# Minibinder replacements against a RelE/ParE family toxin

The starting design is a helical minibinder of 67 residues that sits with its first two helices against the target, a type II toxin-antitoxin system RelE/ParE family toxin from Gammaproteobacteria. All structures and binding outcomes here are computed predictions, and none comes from an assay.

Target sequence: MMRVIYLESYQLSMELVIEHNASRHPENLPGHIDKLSEIQAAFETQVTENPKSCPVNYDLERYFGLQFREYHKDGYRILYRVDDSKAVIVTFIFMSQFQKTSRLLEQFVFRR

Starting binder sequence: MKELLRLADEHPPAAMVFIILIAHGNDEGKTGEEILKIRQENIPKVKEKDKKPFKRMVKEYKKVIRQ

Computed backbone of the complex, before any changes:
Amino acid sequence: MMRVIYLESYQLSMELVIEHNASRHPENLPGHIDKLSEIQAAFETQVTENPKSCPVNYDLERYFGLQFREYHKDGYRILYRVDDSKAVIVTFIFMSQFQKTSRLLEQFVFRR
Amino acid sequence: MKELLRLADEHPPAAMVFIILIAHGNDEGKTGEEILKIRQENIPKVKEKDKKPFKRMVKEYKKVIRQ
Repeated sequence: MMRVIYLESYQLSMELVIEHNASRHPENLPGHIDKLSEIQAAFETQVTENPKSCPVNYDLERYFGLQFREYHKDGYRILYRVDDSKAVIVTFIFMSQFQKTSRLLEQFVFRR
Repeated sequence: MKELLRLADEHPPAAMVFIILIAHGNDEGKTGEEILKIRQENIPKVKEKDKKPFKRMVKEYKKVIRQ
């Protein structure tokens, strides 16, 4: 059974989504957190059962020579990779469809 | 930095590669200069349509890390 590893980059990207949601509707922050927890739980269930079930992002495969896969649910995306040699699933980024790419890039440039 | 962010919104596929390179490098404790070297090595591997925006992003990132 594969273990799911959540990298620091995933944790930072999740924090950014929470901040974005809180800035729009601060009164419903507990609801946003519950929704994100639900998304993460559904992701874990699917990828531990069937690690390679999510589509490969072919643009990233071209650049890296590695299969970065994307889980999609309710307007959120989780970017992950399967490491067969270590029997782990490595998660890199948690994204919302409502975030600008530049905002995400800025977060990682300044938080390195 | 303003130009790097503008390029990221204008060229999302190239920007996503940048984001993953930075995120992965940061997770491994690499410096900005080490990440920059990896990006320069990836220029030959990019699609022809993305080479110009990718090169520009590398140039702008170099400015950011050397300030």

The binder's Met1 and first helix lie along the target helix that runs from Thr101 to Phe110. Its second helix covers a hydrophobic surface that includes target Leu60, Phe64, Leu79, Ile93 and Phe108, and binder Lys47 forms a salt bridge with target Asp59. Below, residues belong to the binder unless assigned to the target. Each mutant is made from the template, meaning the best design so far.

Mutant 1 has arginine in place of Met1, methionine in place of Ala8 and proline in place of Asp27. Met1 rests on target Glu106, Val109 and Phe110, Ala8 touches target Ser102, and Asp27 hydrogen-bonds to target Ser9. The combination is predicted to destabilize the complex. No reliable pose emerges, so the cause is uncertain, though proline cannot make the aspartate's hydrogen bonds and may distort the helix.

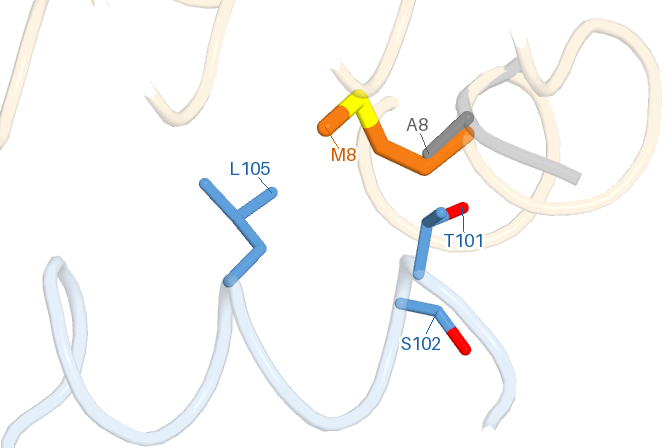
Methionine in place of Ala8 near target Thr101, Ser102 and Leu105, with the old side chain gray, the new one orange and target residues blue. Dashes in these pictures mark polar contacts in a single prediction; the description keeps to bonds found in a majority of the models.

Mutant 2 has tyrosine in place of Ala8, which sits against target Ser102. This is expected to reduce affinity. The binder cannot be placed with confidence, and a plausible reading is that a space suited to a methyl group cannot hold an aromatic ring.

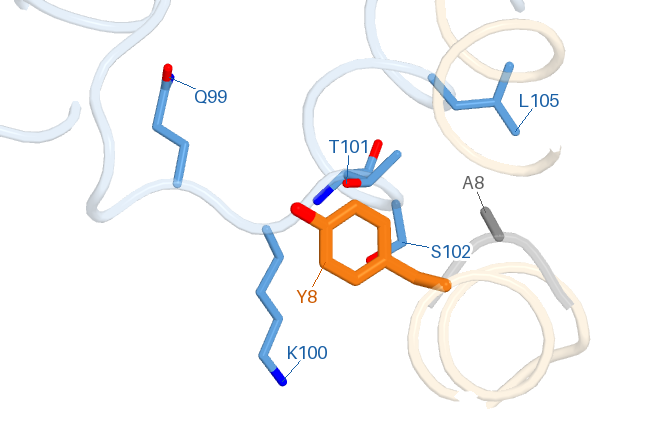
Tyrosine in place of Ala8, overlaid on the template's pose beside target Thr101, Ser102 and Leu105.

Mutant 3 has glutamine in place of Asn26, which hydrogen-bonds to the backbone of target Phe108 and touches target Arg112. The replacement is predicted to be beneficial and enters the template. Gln26 keeps the backbone bond and adds a hydrogen bond to target Arg111, which also gains a salt bridge with binder Asp27. The extra methylene probably gives the amide the reach to engage both partners.

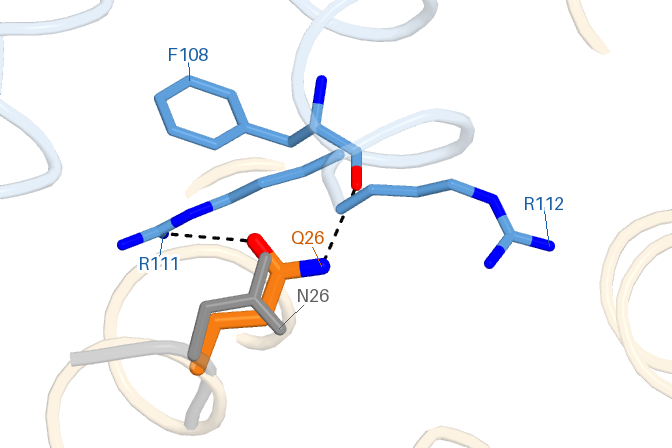
Glutamine in place of Asn26, with target Phe108, Arg111 and Arg112.

Mutant 4 has leucine in place of Val17, methionine in place of Ile20 and glutamine in place of His24. Val17 contacts target Asp59, Leu60 and Tyr63, Ile20 nestles among target Leu60, Phe64, Phe68, Leu79 and Ile93, and His24 grazes target Phe92. Together they are predicted to be deleterious. Leu17 keeps the same partners, Met20 adds target Phe92 and Gln24 meets target Phe64, but Met1, Phe18 and Gln26 each lose some packing. Longer side chains at the center may keep the rest from seating well.

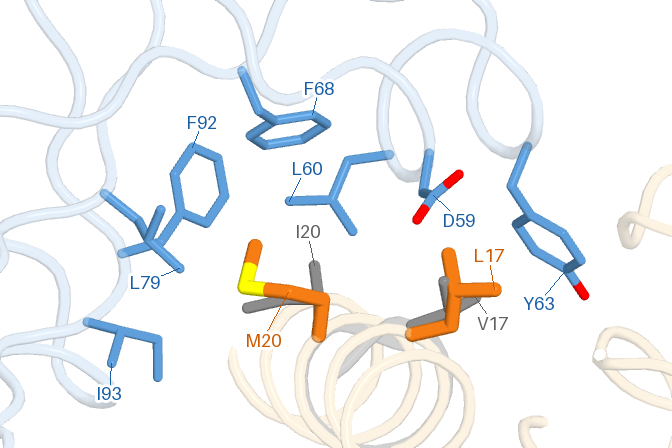
Methionine in place of Ile20 and leucine in place of Val17, with target Leu60, Tyr63, Phe92 and neighbors.

Mutant 5 has tyrosine in place of Leu4, phenylalanine in place of Leu5 and glycine in place of Ala8. Leu4 touches target Leu105, Leu5 touches target Ser102 and Glu106, and Ala8 shares that serine. The set is predicted to destabilize the complex severely. There is no dependable pose to inspect, but the rings may crowd the first helix, and glycine may loosen it.

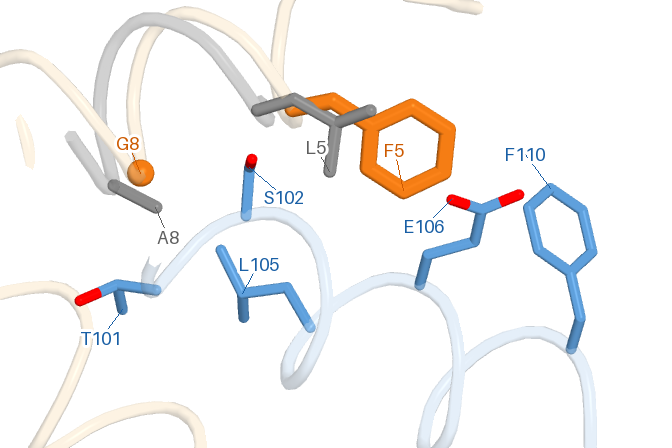
Phenylalanine in place of Leu5 and glycine in place of Ala8, with target Ser102, Leu105 and Glu106.

Mutant 6 has leucine in place of Ile20, the residue surrounded by target Leu60, Phe64, Phe68, Leu79 and Ile93. It is expected to reduce affinity. Leu20 trades target Phe68 for target Phe92, while Met1 loses target Glu106 and Phe54 loses target Tyr63. Because the two side chains are isomers, the likely cause is shape rather than size.

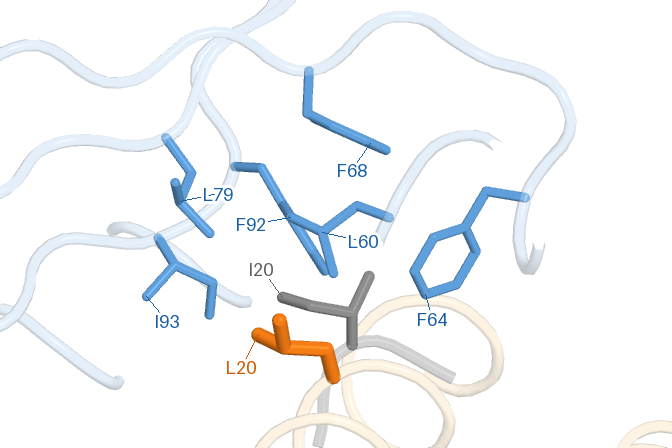
Leucine in place of Ile20, among target Leu60, Phe64, Phe68, Leu79, Phe92 and Ile93.

Mutant 7 has glutamate in place of Met16, glutamine in place of Phe18 and leucine in place of Ile20. Met16 lies on target Met95, Phe18 on target Leu105, and Ile20 in its hydrophobic pocket. The combination is predicted to stabilize the complex, and all three replacements are kept. Glu16 retains the old contact and forms a salt bridge with target Arg77, Gln18 has no steady partner, and the Ala23 backbone gains a hydrogen bond to target Ser9. Since Leu20 alone is unfavorable, the gain presumably depends on one or both of its companions, with the new charge pair a plausible contributor.

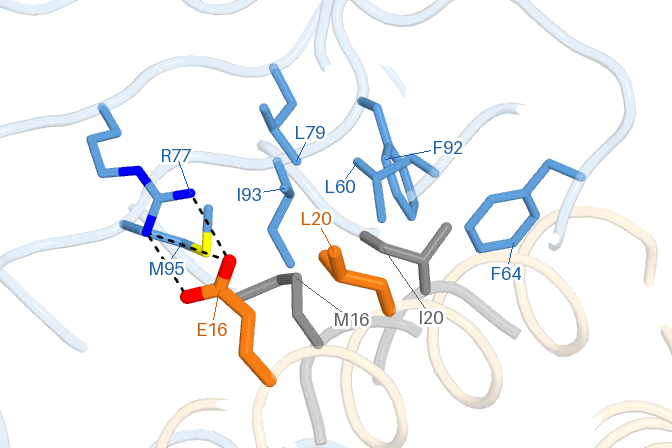
Leucine in place of Ile20 and glutamate in place of Met16, with target Arg77, Phe92, Met95 and neighbors.

Mutant 8 has glutamine in place of Arg39, a third-helix residue with no lasting target contact. This is expected to enhance affinity, and the mutant becomes the template. Gln39 also stays off the target. Elsewhere Gln18 gains target Leu105 and Val46 loses target Tyr63, which does not clearly explain the result.

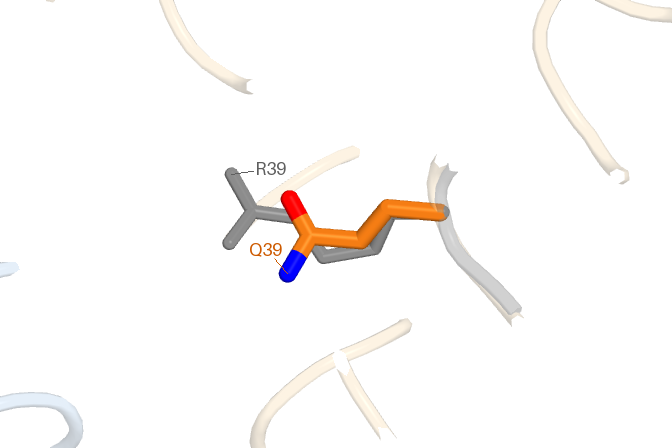
Glutamine in place of Arg39, with no target residue near enough to draw.

Mutant 9 has aspartate in place of Pro13, which sits early in the second helix without steadily touching the target. It is predicted to be strongly deleterious. Asp13 finds no partner either, but the pose shifts: Met1 and Leu5 both lose target Glu106, and Met1 also loses target Val109. The rigid proline may help hold the first two helices in register.

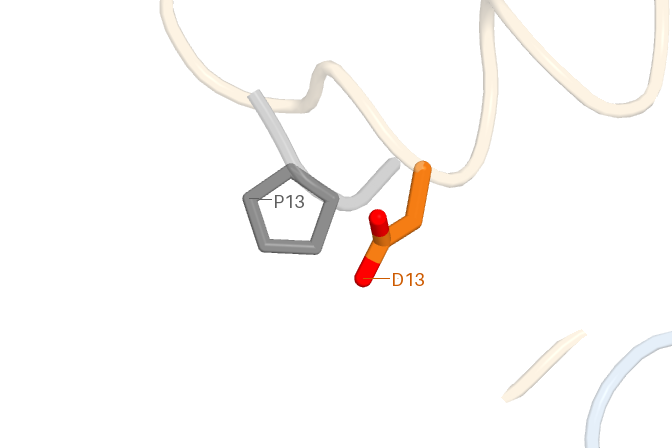
Aspartate in place of Pro13, with no target residue in drawing range.

Mutant 10 has lysine in place of Glu48, a fourth-helix residue that makes no consistent target contact. The charge reversal is predicted to be neutral, and the template stands. Lys48 is likewise unengaged, which probably explains why its charge matters little.

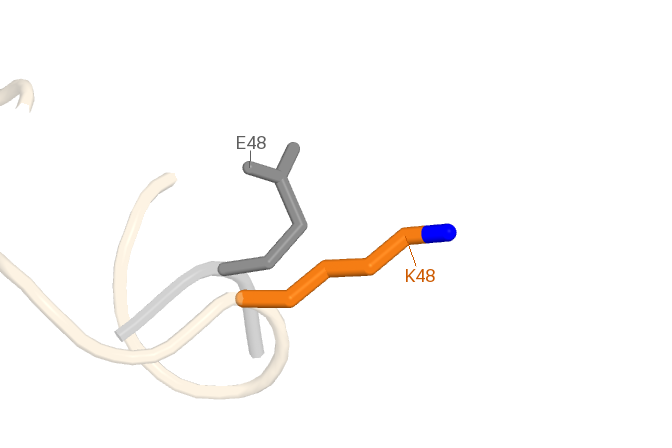
Lysine in place of Glu48, with no target residue close enough to show.

Mutant 11 has phenylalanine in place of Lys45, which lies against target Arg62 and Tyr63 and hydrogen-bonds to that arginine through its own backbone. Predicted affinity is essentially unchanged, so the ring is not adopted. Phe45 keeps the backbone bond and the tyrosine contact, suggesting that neither requires lysine.

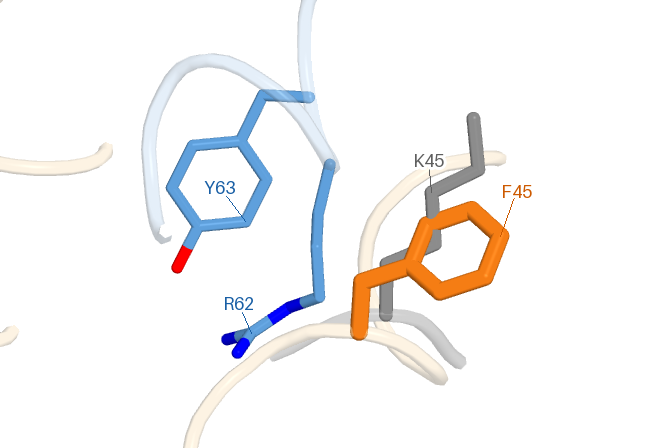
Phenylalanine in place of Lys45, beside target Arg62 and Tyr63.

Mutant 12 has phenylalanine in place of Leu5, lysine in place of Val17 and glutamate in place of Lys45. Leu5 meets target Ser102 and Glu106, Val17 meets target Tyr63, and Lys45 meets target Arg62 and Tyr63. The net effect is predicted to be neutral, and none is retained. Phe5 adds target Leu105 and Phe110, Lys17 hydrogen-bonds to target Tyr63, and Glu45 forms a salt bridge with target Arg62. Met1, however, loses target Glu106 and Val109, so gains and losses may cancel.

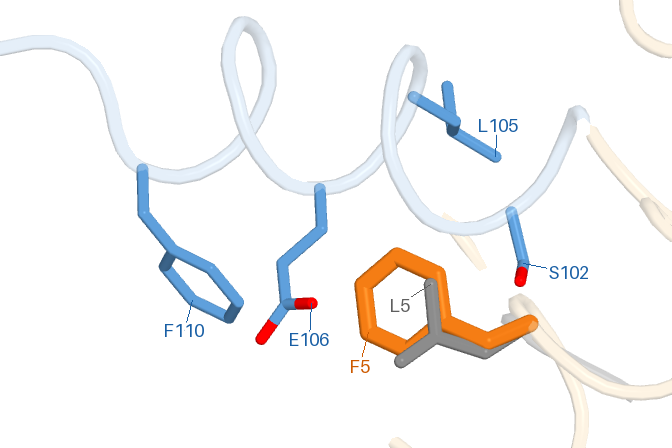
Phenylalanine in place of Leu5, with target Ser102, Leu105, Glu106 and Phe110.

Mutant 13 has phenylalanine in place of Leu21, leucine in place of Ile22 and lysine in place of Glu48. Leu21 touches target Phe64, Ile22 touches target Phe108, and Glu48 has no regular target partner. The set is expected to enhance affinity, and all three join the template. Phe21 now spans target Tyr63 and Phe64, and Leu22 spans target Phe108 and Val109, while Leu20 exchanges target Leu79 and Ile93 for target Met95. Lys48 is neutral alone, so broader hydrophobic packing at 21, 22 or both is the likelier cause.

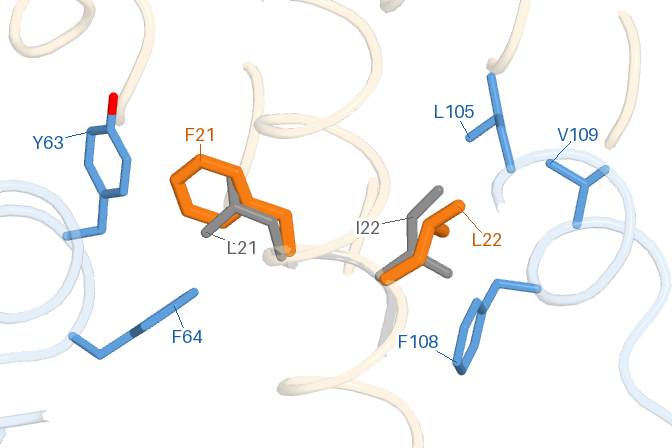
Leucine in place of Ile22 and phenylalanine in place of Leu21, with target Tyr63, Phe64, Phe108 and Val109.

Mutant 14 has glutamate in place of Leu4, which leans on target Leu105. The replacement is predicted to destabilize the complex greatly. No trustworthy pose is found, plausibly because a carboxylate is costly to remove from water and gains nothing against a leucine.

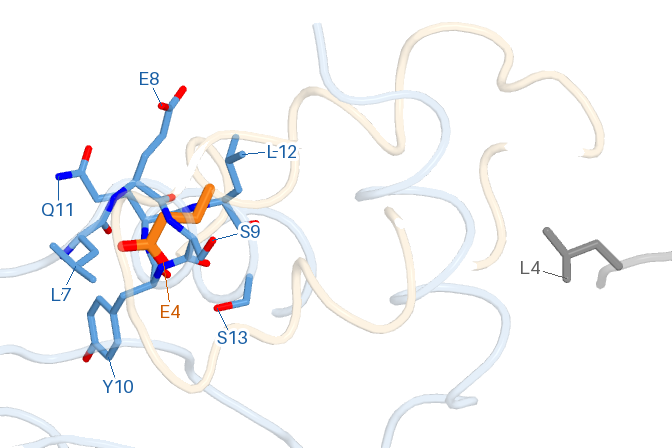
Glutamate in place of Leu4, overlaid on the template's pose, with target Leu7 through Ser13.

Mutant 15 has leucine in place of Val17, phenylalanine in place of Gln18 and isoleucine in place of Val64. Val17 contacts target Tyr63, Gln18 contacts target Leu105, and Val64 only brushes target Val109. These changes are expected to reduce affinity. Each new residue keeps its predecessor's partner, and contacts elsewhere are both gained and lost, so the interface offers no clear explanation.

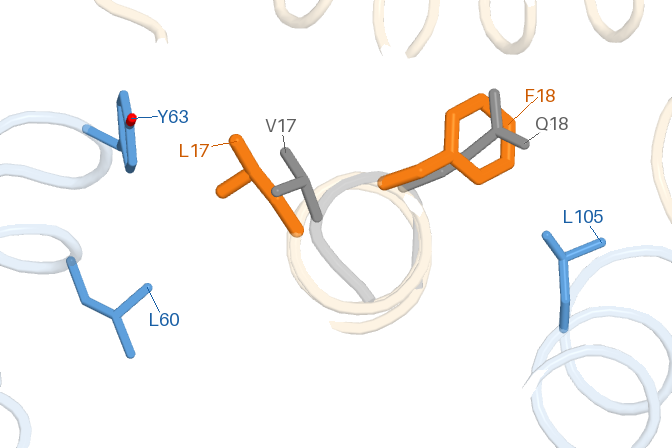
Leucine in place of Val17 and phenylalanine in place of Gln18, with target Leu60, Tyr63 and Leu105.

Mutant 16 has tyrosine in place of Leu22, which lies across target Phe108 and Val109. It is predicted to be highly deleterious. Tyr22 touches the same residues, and the only loss is between Met1 and target Glu106. The contacts hardly account for so large an effect, though the bulky ring and its hydroxyl may fit this nonpolar site poorly.

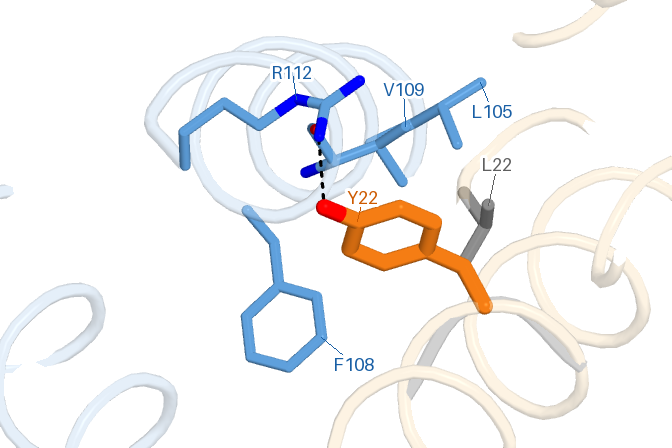
Tyrosine in place of Leu22, with target Leu105, Phe108, Val109 and Arg112.

Mutant 17 has tryptophan in place of Ile19, tryptophan in place of Asp27 and methionine in place of Tyr61. Ile19 fits against target Leu104, Leu105 and Phe108, Asp27 bonds to target Ser9 and Arg111, and Tyr61 skims target Val109. The trio is expected to reduce affinity sharply. Trp19 adds target Ser9 and Ile93, Trp27 lies on target Ile5, Leu7 and Val90, and Met61 settles on target Val109. The aspartate's polar bonds disappear, as does the bond from Ala23 to target Ser9, and the added bulk apparently cannot compensate.

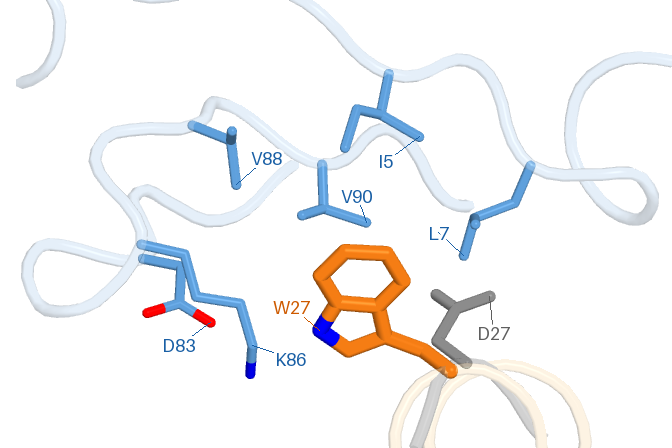
Tryptophan in place of Asp27, with the template overlaid on the mutant's pose near target Ile5, Leu7 and Val90.

Mutant 18 has glutamate in place of Ala15, valine in place of Leu22 and phenylalanine in place of His24. Ala15 touches target Thr101, Leu22 touches target Phe108 and Val109, and His24 touches target Phe64 and Phe92. A large destabilization of the complex is predicted. The binder adopts a different pose, with Glu15 paired to target Arg3, Val22 faintly contacting target Asp83 and Lys86, and Phe24 on target Val109 and Phe110. The original fit is probably disrupted, but no single replacement can be blamed.

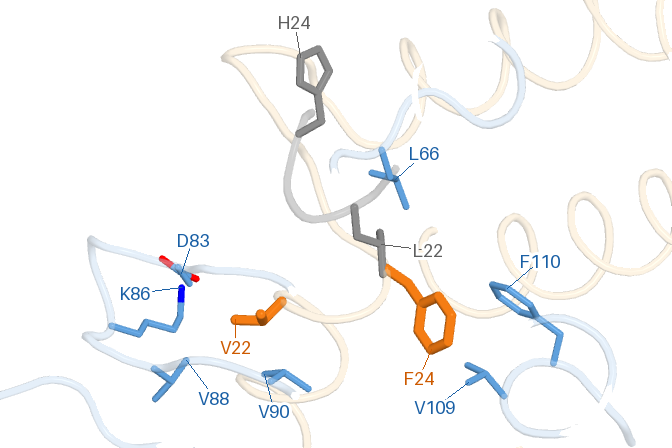
Phenylalanine in place of His24 and valine in place of Leu22, with the template overlaid on the mutant's pose near target Asp83, Lys86, Val109 and Phe110.

The best design is mutant 13, which is predicted to bind far better than the starting design and has a confidently modelled interface. It carries Glu16, Gln18, Leu20, Phe21, Leu22, Gln26, Gln39 and Lys48.

Final binder sequence: MKELLRLADEHPPAAEVQILFLAHGQDEGKTGEEILKIQQENIPKVKKKDKKPFKRMVKEYKKVIRQ

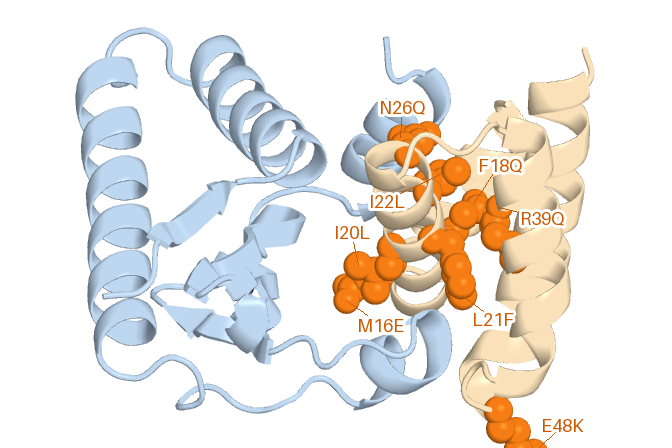
The final complex, with the target pale blue, the binder pale orange and side chains that differ from the start as orange spheres.

The predictions favor a binder whose second helix carries a closely fitted hydrophobic center. Aliphatic residues at 19 and 22 cover the surface formed by target Leu104, Leu105, Phe108 and Val109, another at 20 meets target Leu60, Phe92 and Met95, and an aromatic ring at 21 lies on target Tyr63 and Phe64. Around this center they favor matched polar groups: glutamine at 26 for target Arg111 and the target Phe108 backbone, aspartate at 27 for target Ser9 and Arg111, and glutamate at 16 for target Arg77. Of these polar residues, only Gln26 is tested alone. Near the N terminus, the favored pattern is Met1 against the target, leucine at 4 and a small alanine at 8.

The predictions argue against an acidic residue at 4, tyrosine at 8 or 22, aspartate in place of Pro13, and combinations that give up the polar bonds of Asp27. Positions 45 and 48 appear tolerant. Additional contacts do not reliably raise predicted affinity, and residues outside the interface, such as those at 13 and 39, can move it in either direction.